Q: The target is an MmcQ/YjbR family DNA-binding protein, with this sequence: MATTWADVDELAGRLPGAEARVAHEGSPAWHAGRHTFARLRWDDDGRELVQVWTGEMDTEPALADRRDTFVRIDTFRYRVTMWARLDRLDRSELAELLLESYDIRGGRRRRGTTGLDDLLR

The starting minibinder is: SITREGILRQVAPYVSFVEKIKISDADRAKARSILERARNSDDIEEAQRLLKEYRKFLEEVAKQ

In silico complex, binder last:
């Protein structure tokens, strides 16, 4: 079942201390402390994209056949951000992406015992 | 290409977002007003201008 930014709001809002903030160009975002971990973007057709961080330095092989979903990938040394079409993710995939990004941006200790099952209940 | 449906897709996430961020009541009311004008406009170019105005306003108030 396809997701929207409403699913991001629901899932990200369950993460400890996560706050909705305004990002550059007025886009909606979610923060772990001072750091953005999810940001709303749009493609040229107005479709919703979520921008997240991943710690996977060699994600290209895993993402190669999913470029219709992961439409933009920016690599900075040992950090990767990805822009994904929300309409091509299910909630489980979205929750995994959000949790990983939250840990990267806010540090693993911030979420404590909150895990994937808690986001998806 | 921009359509009315595309405009409404861009408006949808902002409807709840304006209620979640920590801004003044006056700024929230103004943001709601701009967003509703964009949502209700029959003119695609005007709706795009209003969305640009909305984003600029949010970015400005977030700096405060």
């Amino acid at each position: 079942m396809a997701t929207t930014w409403a699913d991001v709001d629901e899932l990200a809002g369950r993460l400890p201390g996560a706050e909705a903030r305004v990002a550059h160009e007025g886009s909606p975002a979610w923060h772990a402390g001072r750091h953005t971990f999810a940001r709303l973007r749009w493609d040229d057709d107005g479709r919703e994209l979520v921008q997240v961080w991943t710690g996977e330095m060699d994600t290209e092989p895993a993402l190669a056949d999913r470029r219709d979903t992961f439409v933009r990938i920016d690599t900075f040394r040992y950090r990767v951000t990805m822009w994904a079409r929300l309409d091509r993710l299910d909630r489980s995939e979205l929750a995994e992406l959000l949790l990983e990004s939250y840990d990267i941006r806010g540090g693993r200790r911030r979420r404590g015992t909150t895990g994937l099952d808690d986001l998806l209940r | 290409s921009i359509t009315r449906e595309g405009i409404l897709r861009q408006v949808a996430p902002y409807v709840s977002f304006v209620e979640k961020i920590k801004i003044s009541d006056a700024d929230r009311a103004k943001a709601r007003s701009i967003l509703e004008r964009a949502r209700n406009s029959d003119d695609i170019e005007e709706a795009q201008r209003l969305l640009k105005e909305y984003r600029k306003f949010l970015e400005e108030v977030a700096k405060q």

A: All structures here are computed rather than measured, and each reported shift in binding reflects how a model rates that variant's predicted interface.

Q: The first trial is Tyr14His, in the binder's first helix. What happens?

A: Predicted binding is essentially unchanged, so the starting design is kept. Tyr14 lies against the target's Pro28 and Trp42 and hydrogen bonds to the backbone of its Gly26. Histidine keeps the ring contacts but loses the hydrogen bond, which suggests that this bond is dispensable.

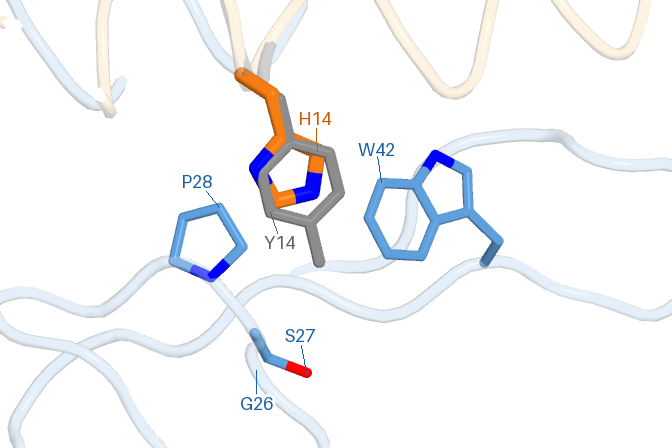
Tyr14His beside the target's Gly26, Ser27, Pro28 and Trp42, with the old side chain gray, the new one orange and target residues blue. Each close-up shows one of several predicted models, with close polar atoms joined by dashes; the description keeps to bonds found in a majority of the models.

Q: What about Ile21Phe, in the loop after that helix?

A: It is predicted to impair binding severely and is dropped. Ile21 rests on a target strand at Ala20, Arg21 and Val22. With phenylalanine, the model cannot place the binder reliably. The ring may be too bulky for this spot, but there are no dependable new contacts to confirm that.

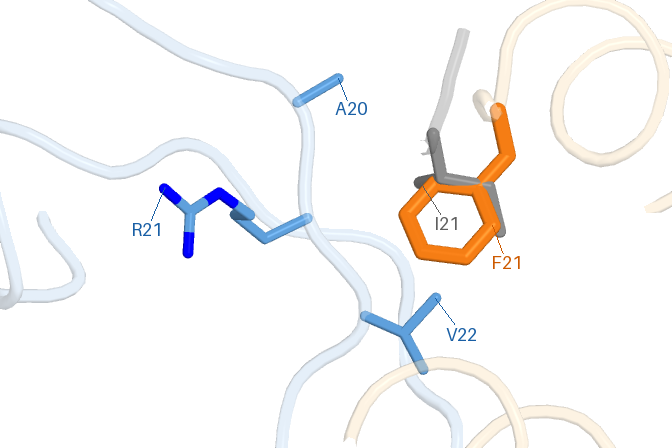
Ile21Phe with the target's Ala20, Arg21 and Val22.

Q: How does Lys20Gly, in the first helix, fare?

A: The calculation strongly disfavors it, so lysine stays. Lys20 reaches the target's Asp9, Ala20 and Trp30, offering a long nonpolar stem and a positive tip suited to an acidic neighbor. With glycine the binder's placement becomes uncertain. Losing the side chain, loosening the helix, or both could be responsible.

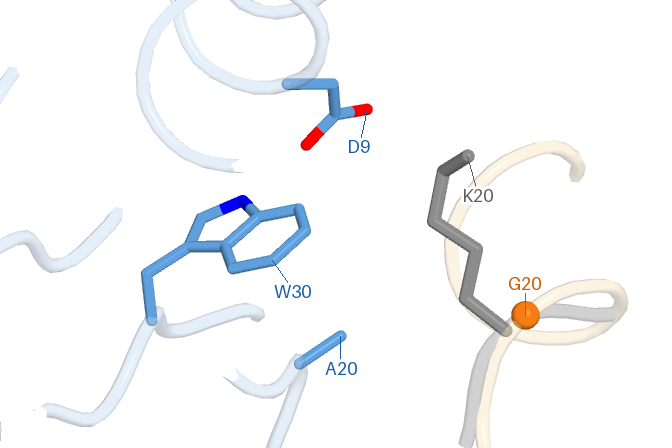
Lys20Gly, with the variant laid onto the earlier design's pose, near the target's Asp9, Ala20 and Trp30.

Q: And Leu58Tyr, in the binder's third helix?

A: This variant is predicted to bind far worse and is set aside. Leu58 makes a hydrophobic contact with the target's Val22, whereas tyrosine yields no trustworthy arrangement of the complex. A large ring with a polar tip plausibly fits this space poorly.

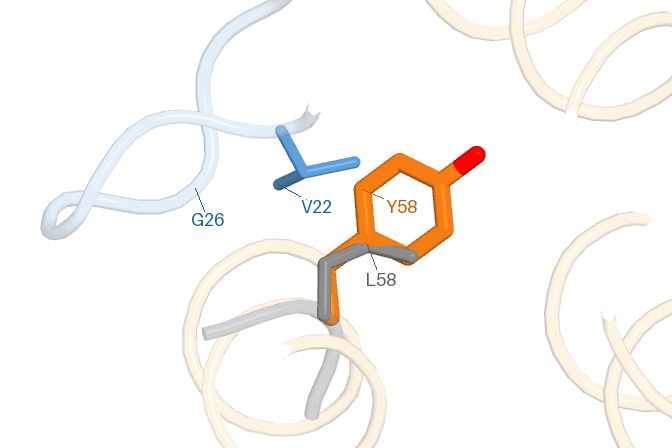
Leu58Tyr with the target's Val22 and Gly26.

Q: What does Leu58Val do at the same position?

A: It is predicted to improve binding and becomes the best design so far. Valine only grazes the target's Val22 and Gly26. Elsewhere, the binder's Pro13 gains contact with the target's Trp42, and its Arg55 with the target's Glu25. The binder's Tyr14 loses its hydrogen bond to Gly26, and its Lys20 loses contact with the target's Ala20. Taken with the tyrosine result, this suggests that less bulk here lets the binder settle more favorably.

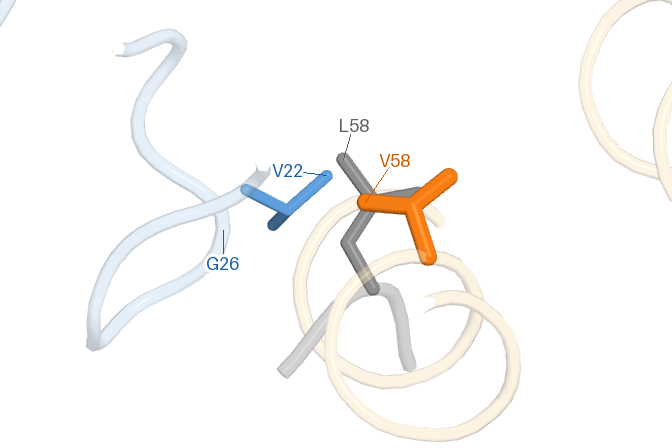
Leu58Val with the target's Val22 and Gly26.

Q: With Val58 in place, what comes of Tyr14Phe?

A: The change is computed to be unfavorable, and tyrosine is retained. Tyr14 now touches the target's Pro28, while phenylalanine touches both Pro28 and Trp42. The binder's Pro13 loses Trp42, and its Arg55 trades side-by-side contact with the target's Glu25 for a backbone hydrogen bond. These shifts do not clearly explain the decline. Since histidine was tolerated earlier, the position may prefer a ring with a polar group.

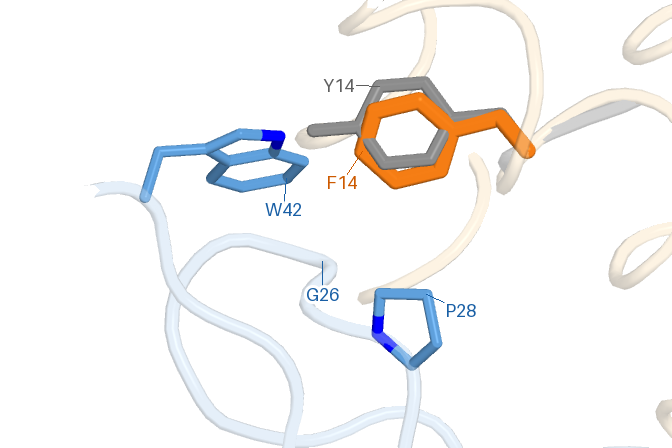
Tyr14Phe with the target's Gly26, Pro28 and Trp42.

Q: How about Glu59Gln, in the third helix?

A: Glutamine is predicted to bind worse and is not kept. Glu59 leans on the target's His24 and hydrogen bonds to the backbone of its Glu25. Gln59 bonds to the backbone of both Glu25 and Gly26 but leaves His24. The negative charge may matter more here than added hydrogen bonding.

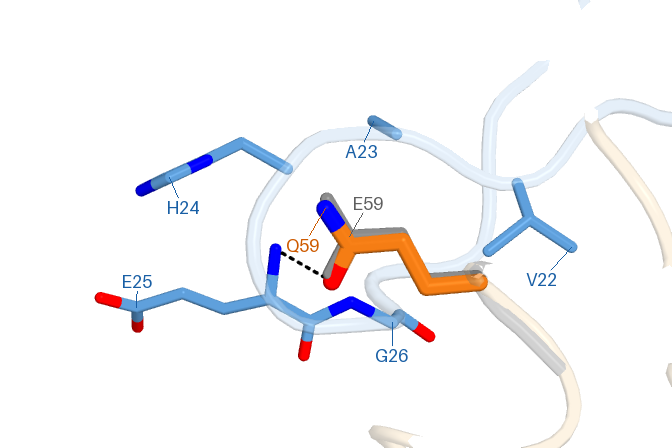
Glu59Gln along the target's Val22, Ala23, His24, Glu25 and Gly26.

Q: What is the result of Pro13Val, in the first helix?

A: The calculation favors it, and the best design so far now carries Val13 and Val58. Proline touches the target's Trp5, Leu40 and Trp42, and valine keeps the tryptophans while exchanging Leu40 for Glu48. The binder's Tyr14 gains contact and a hydrogen bond with Trp42, and its Glu59 settles against the target's Glu25.

Some contacts go: the binder's Phe17, Lys20 and Arg55 part from the target's Ala20, Trp30 and Glu25, respectively. Valine suits the nonpolar tryptophan faces and restores the backbone NH that proline lacks, so the gain may come from a more regular, better seated helix.

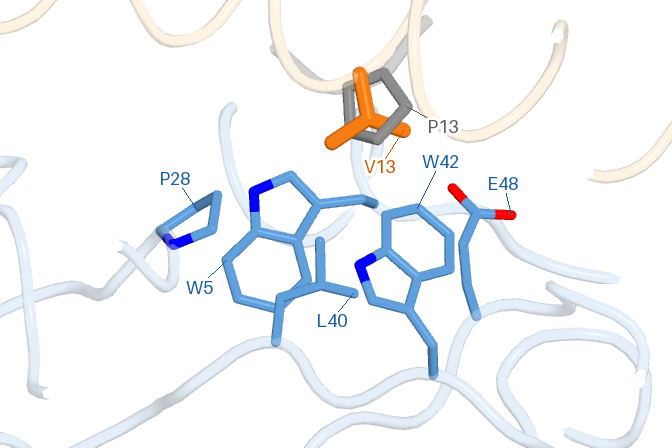
Pro13Val among the target's Trp5, Pro28, Leu40, Trp42 and Glu48.

Q: What follows from Phe17Trp, one turn along that helix?

A: The calculation is indifferent, so phenylalanine stays. Phe17 covers the target's Arg21, Val22 and Pro28. Tryptophan keeps Pro28, spreads to Trp5, Asp9, Ala20, Ala29 and Trp30, and hydrogen bonds to the Arg21 backbone. However, it gives up Val22, and the binder's Ile21 loses the target's Ala20. These trades may cancel out.

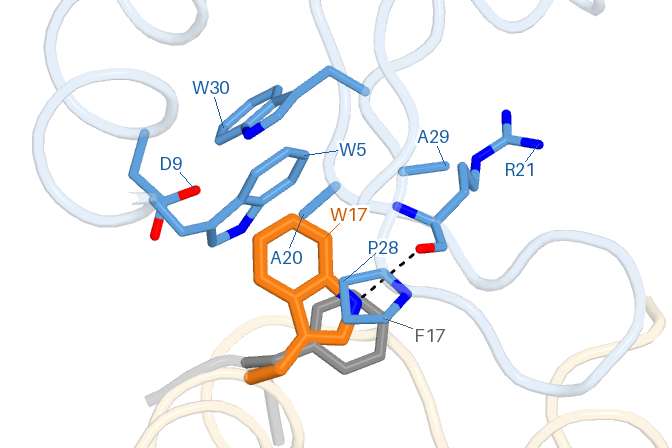
Phe17Trp among the target's Trp5, Asp9, Ala20, Arg21, Pro28, Ala29 and Trp30.

Q: And Arg9Gln, earlier in the first helix?

A: It is computed to be about neutral and is not adopted. The binder's Arg9 hydrogen bonds to the backbone of the target's Gly46 and lies against its Arg47, bringing positive charges together. Glutamine gives up those contacts and bonds to the target's Glu48 instead. Relief from repulsion may offset what is lost.

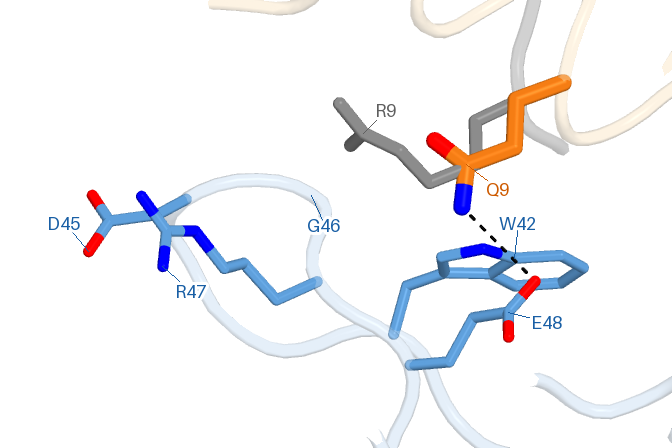
Arg9Gln near the target's Trp42, Asp45, Gly46, Arg47 and Glu48.

Q: What does Ser1Gly do at the binder's N-terminus?

A: Predicted binding holds level, and serine is kept. Both residues merely brush Asp44 and Asp45 in a target loop, so the serine hydroxyl seems to contribute little.

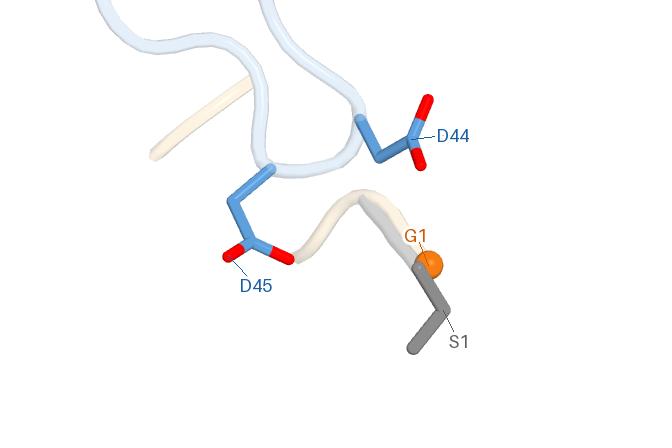
Ser1Gly beside the target's Asp44 and Asp45.

Q: And Ser1Lys?

A: It is neither favored nor disfavored by the calculation, so serine again stays. A positive charge could complement the target's Asp44 and Asp45, but lysine only skims them and forms no salt bridge. The chain end may be too mobile to hold one.

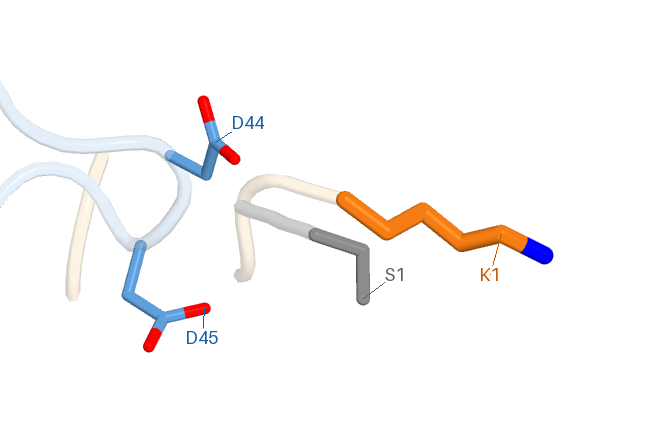
Ser1Lys beside the target's Asp44 and Asp45.

Q: How does Gly6Lys fare, in the first helix?

A: This variant is predicted to bind about as well as the best design so far and does not replace it. Gly6 hardly reaches the target's Asp45 and Gly46, while lysine lies against both and hydrogen bonds to the Asp45 backbone. The binder's Arg9 also gains a salt bridge to the target's Glu48. Such polar contacts at the edge may be worth little because water competes for them.

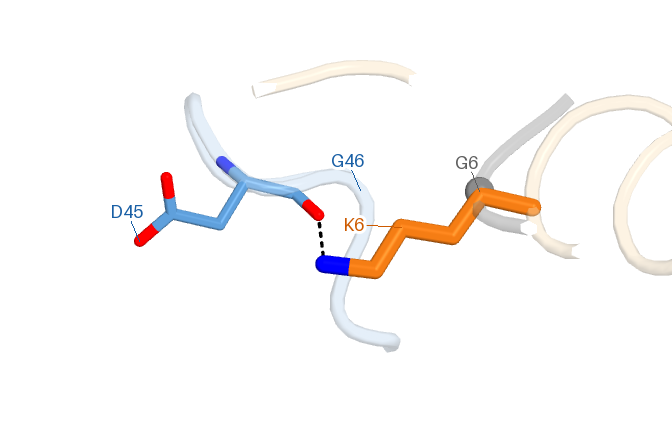
Gly6Lys with the target's Asp45 and Gly46.

Q: What about Arg55Glu, in the third helix?

A: The charge reversal makes no real difference to predicted binding and is not carried forward. Arginine and glutamate alike sit at the fringe of the target's Glu25 and Gly26, probably too loosely engaged for charge to count.

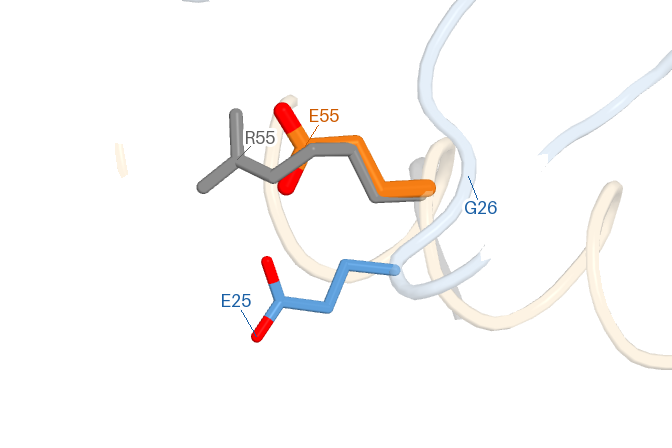
Arg55Glu near the target's Glu25 and Gly26.

Q: And Arg55Lys?

A: The computed outcome is again about even, so arginine remains. Lysine makes the same faint contact with the target's Glu25 and Gly26, consistent with a position that contributes little.

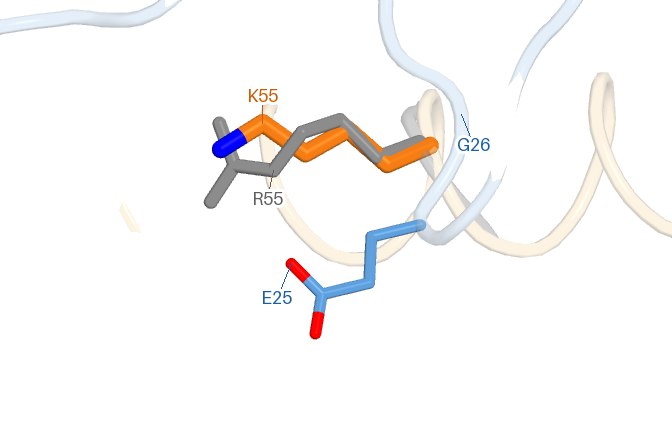
Arg55Lys near the target's Glu25 and Gly26.

Q: What happens with Glu59Asp?

A: It is predicted to leave binding much as it is, and glutamate is retained. Both acids touch the target's Glu25 and hydrogen bond to its backbone. Aspartate also bonds to the backbone of the target's Gly26, which the binder's Val58 now contacts too. Glutamine made the same backbone bonds yet fared worse, so charge seems more important than length, although that trial preceded Val13.

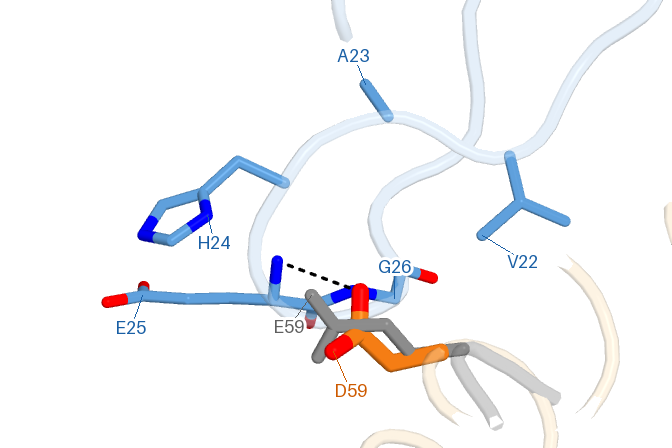
Glu59Asp along the target's Val22, Ala23, His24, Glu25 and Gly26.

Q: How does Gln10Glu, in the first helix, turn out?

A: The calculation shows no clear preference, and glutamine stays. Either side chain rests on the target's Trp42, suggesting that their shared shape matters more than the charge at the tip.

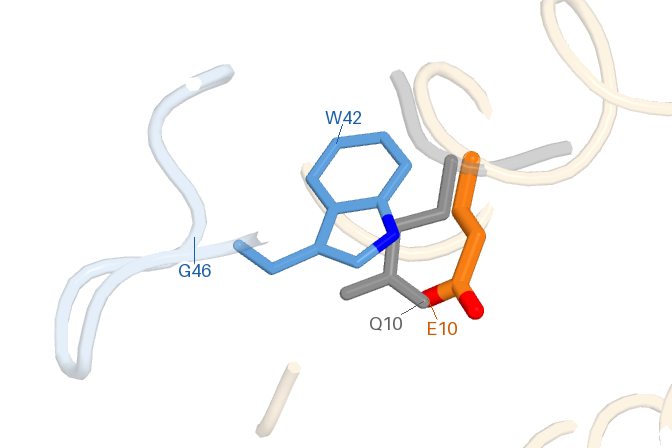
Gln10Glu with the target's Trp42 and Gly46.

Q: Which design is best overall?

A: The one combining Leu58Val and Pro13Val. It is predicted to bind far better than the starting design, with a confidently modelled interface. Its sequence is: SITREGILRQVAVYVSFVEKIKISDADRAKARSILERARNSDDIEEAQRLLKEYRKFVEEVAKQ

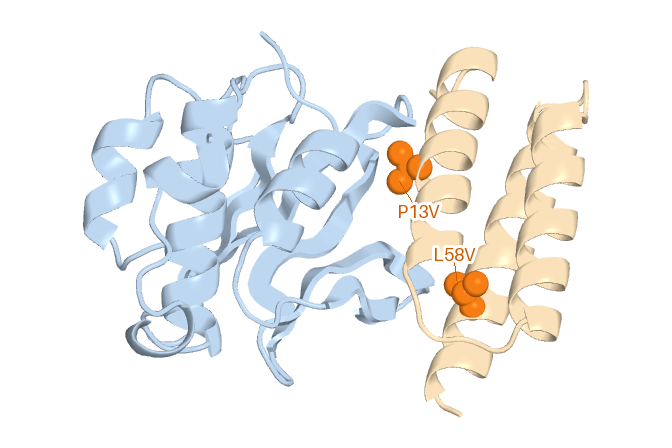
The final complex, with the target pale blue, the binder pale orange and the side chains that differ from the start as orange spheres.

Q: What does this target want from a binder?

A: The predictions favor a close, largely nonpolar fit over two neighboring patches. At the target's Trp5, Pro28 and Trp42, they favor valine over proline at binder position 13, a polar aromatic ring at 14, and glutamine or glutamate at 10. Along the target's Ala20 to Val22, they favor phenylalanine or tryptophan at binder position 17, isoleucine at 21 and a compact valine at 58. The binder's Ala62 also meets Val22, though it is untested.

Around that core, the calculation favors keeping the binder's Lys20 by the target's Asp9, and an acidic residue at 59 by the backbone of the target's Glu25. The binder's Lys22 forms a modelled salt bridge with the target's Glu19, also untested. Binder positions 1, 6, 9 and 55 tolerate the changes tried without gaining from them.

The predictions argue most strongly against phenylalanine at 21, tyrosine at 58 and glycine at 20, and also against phenylalanine at 14 and glutamine at 59. Extra contacts alone do not reliably improve predicted binding.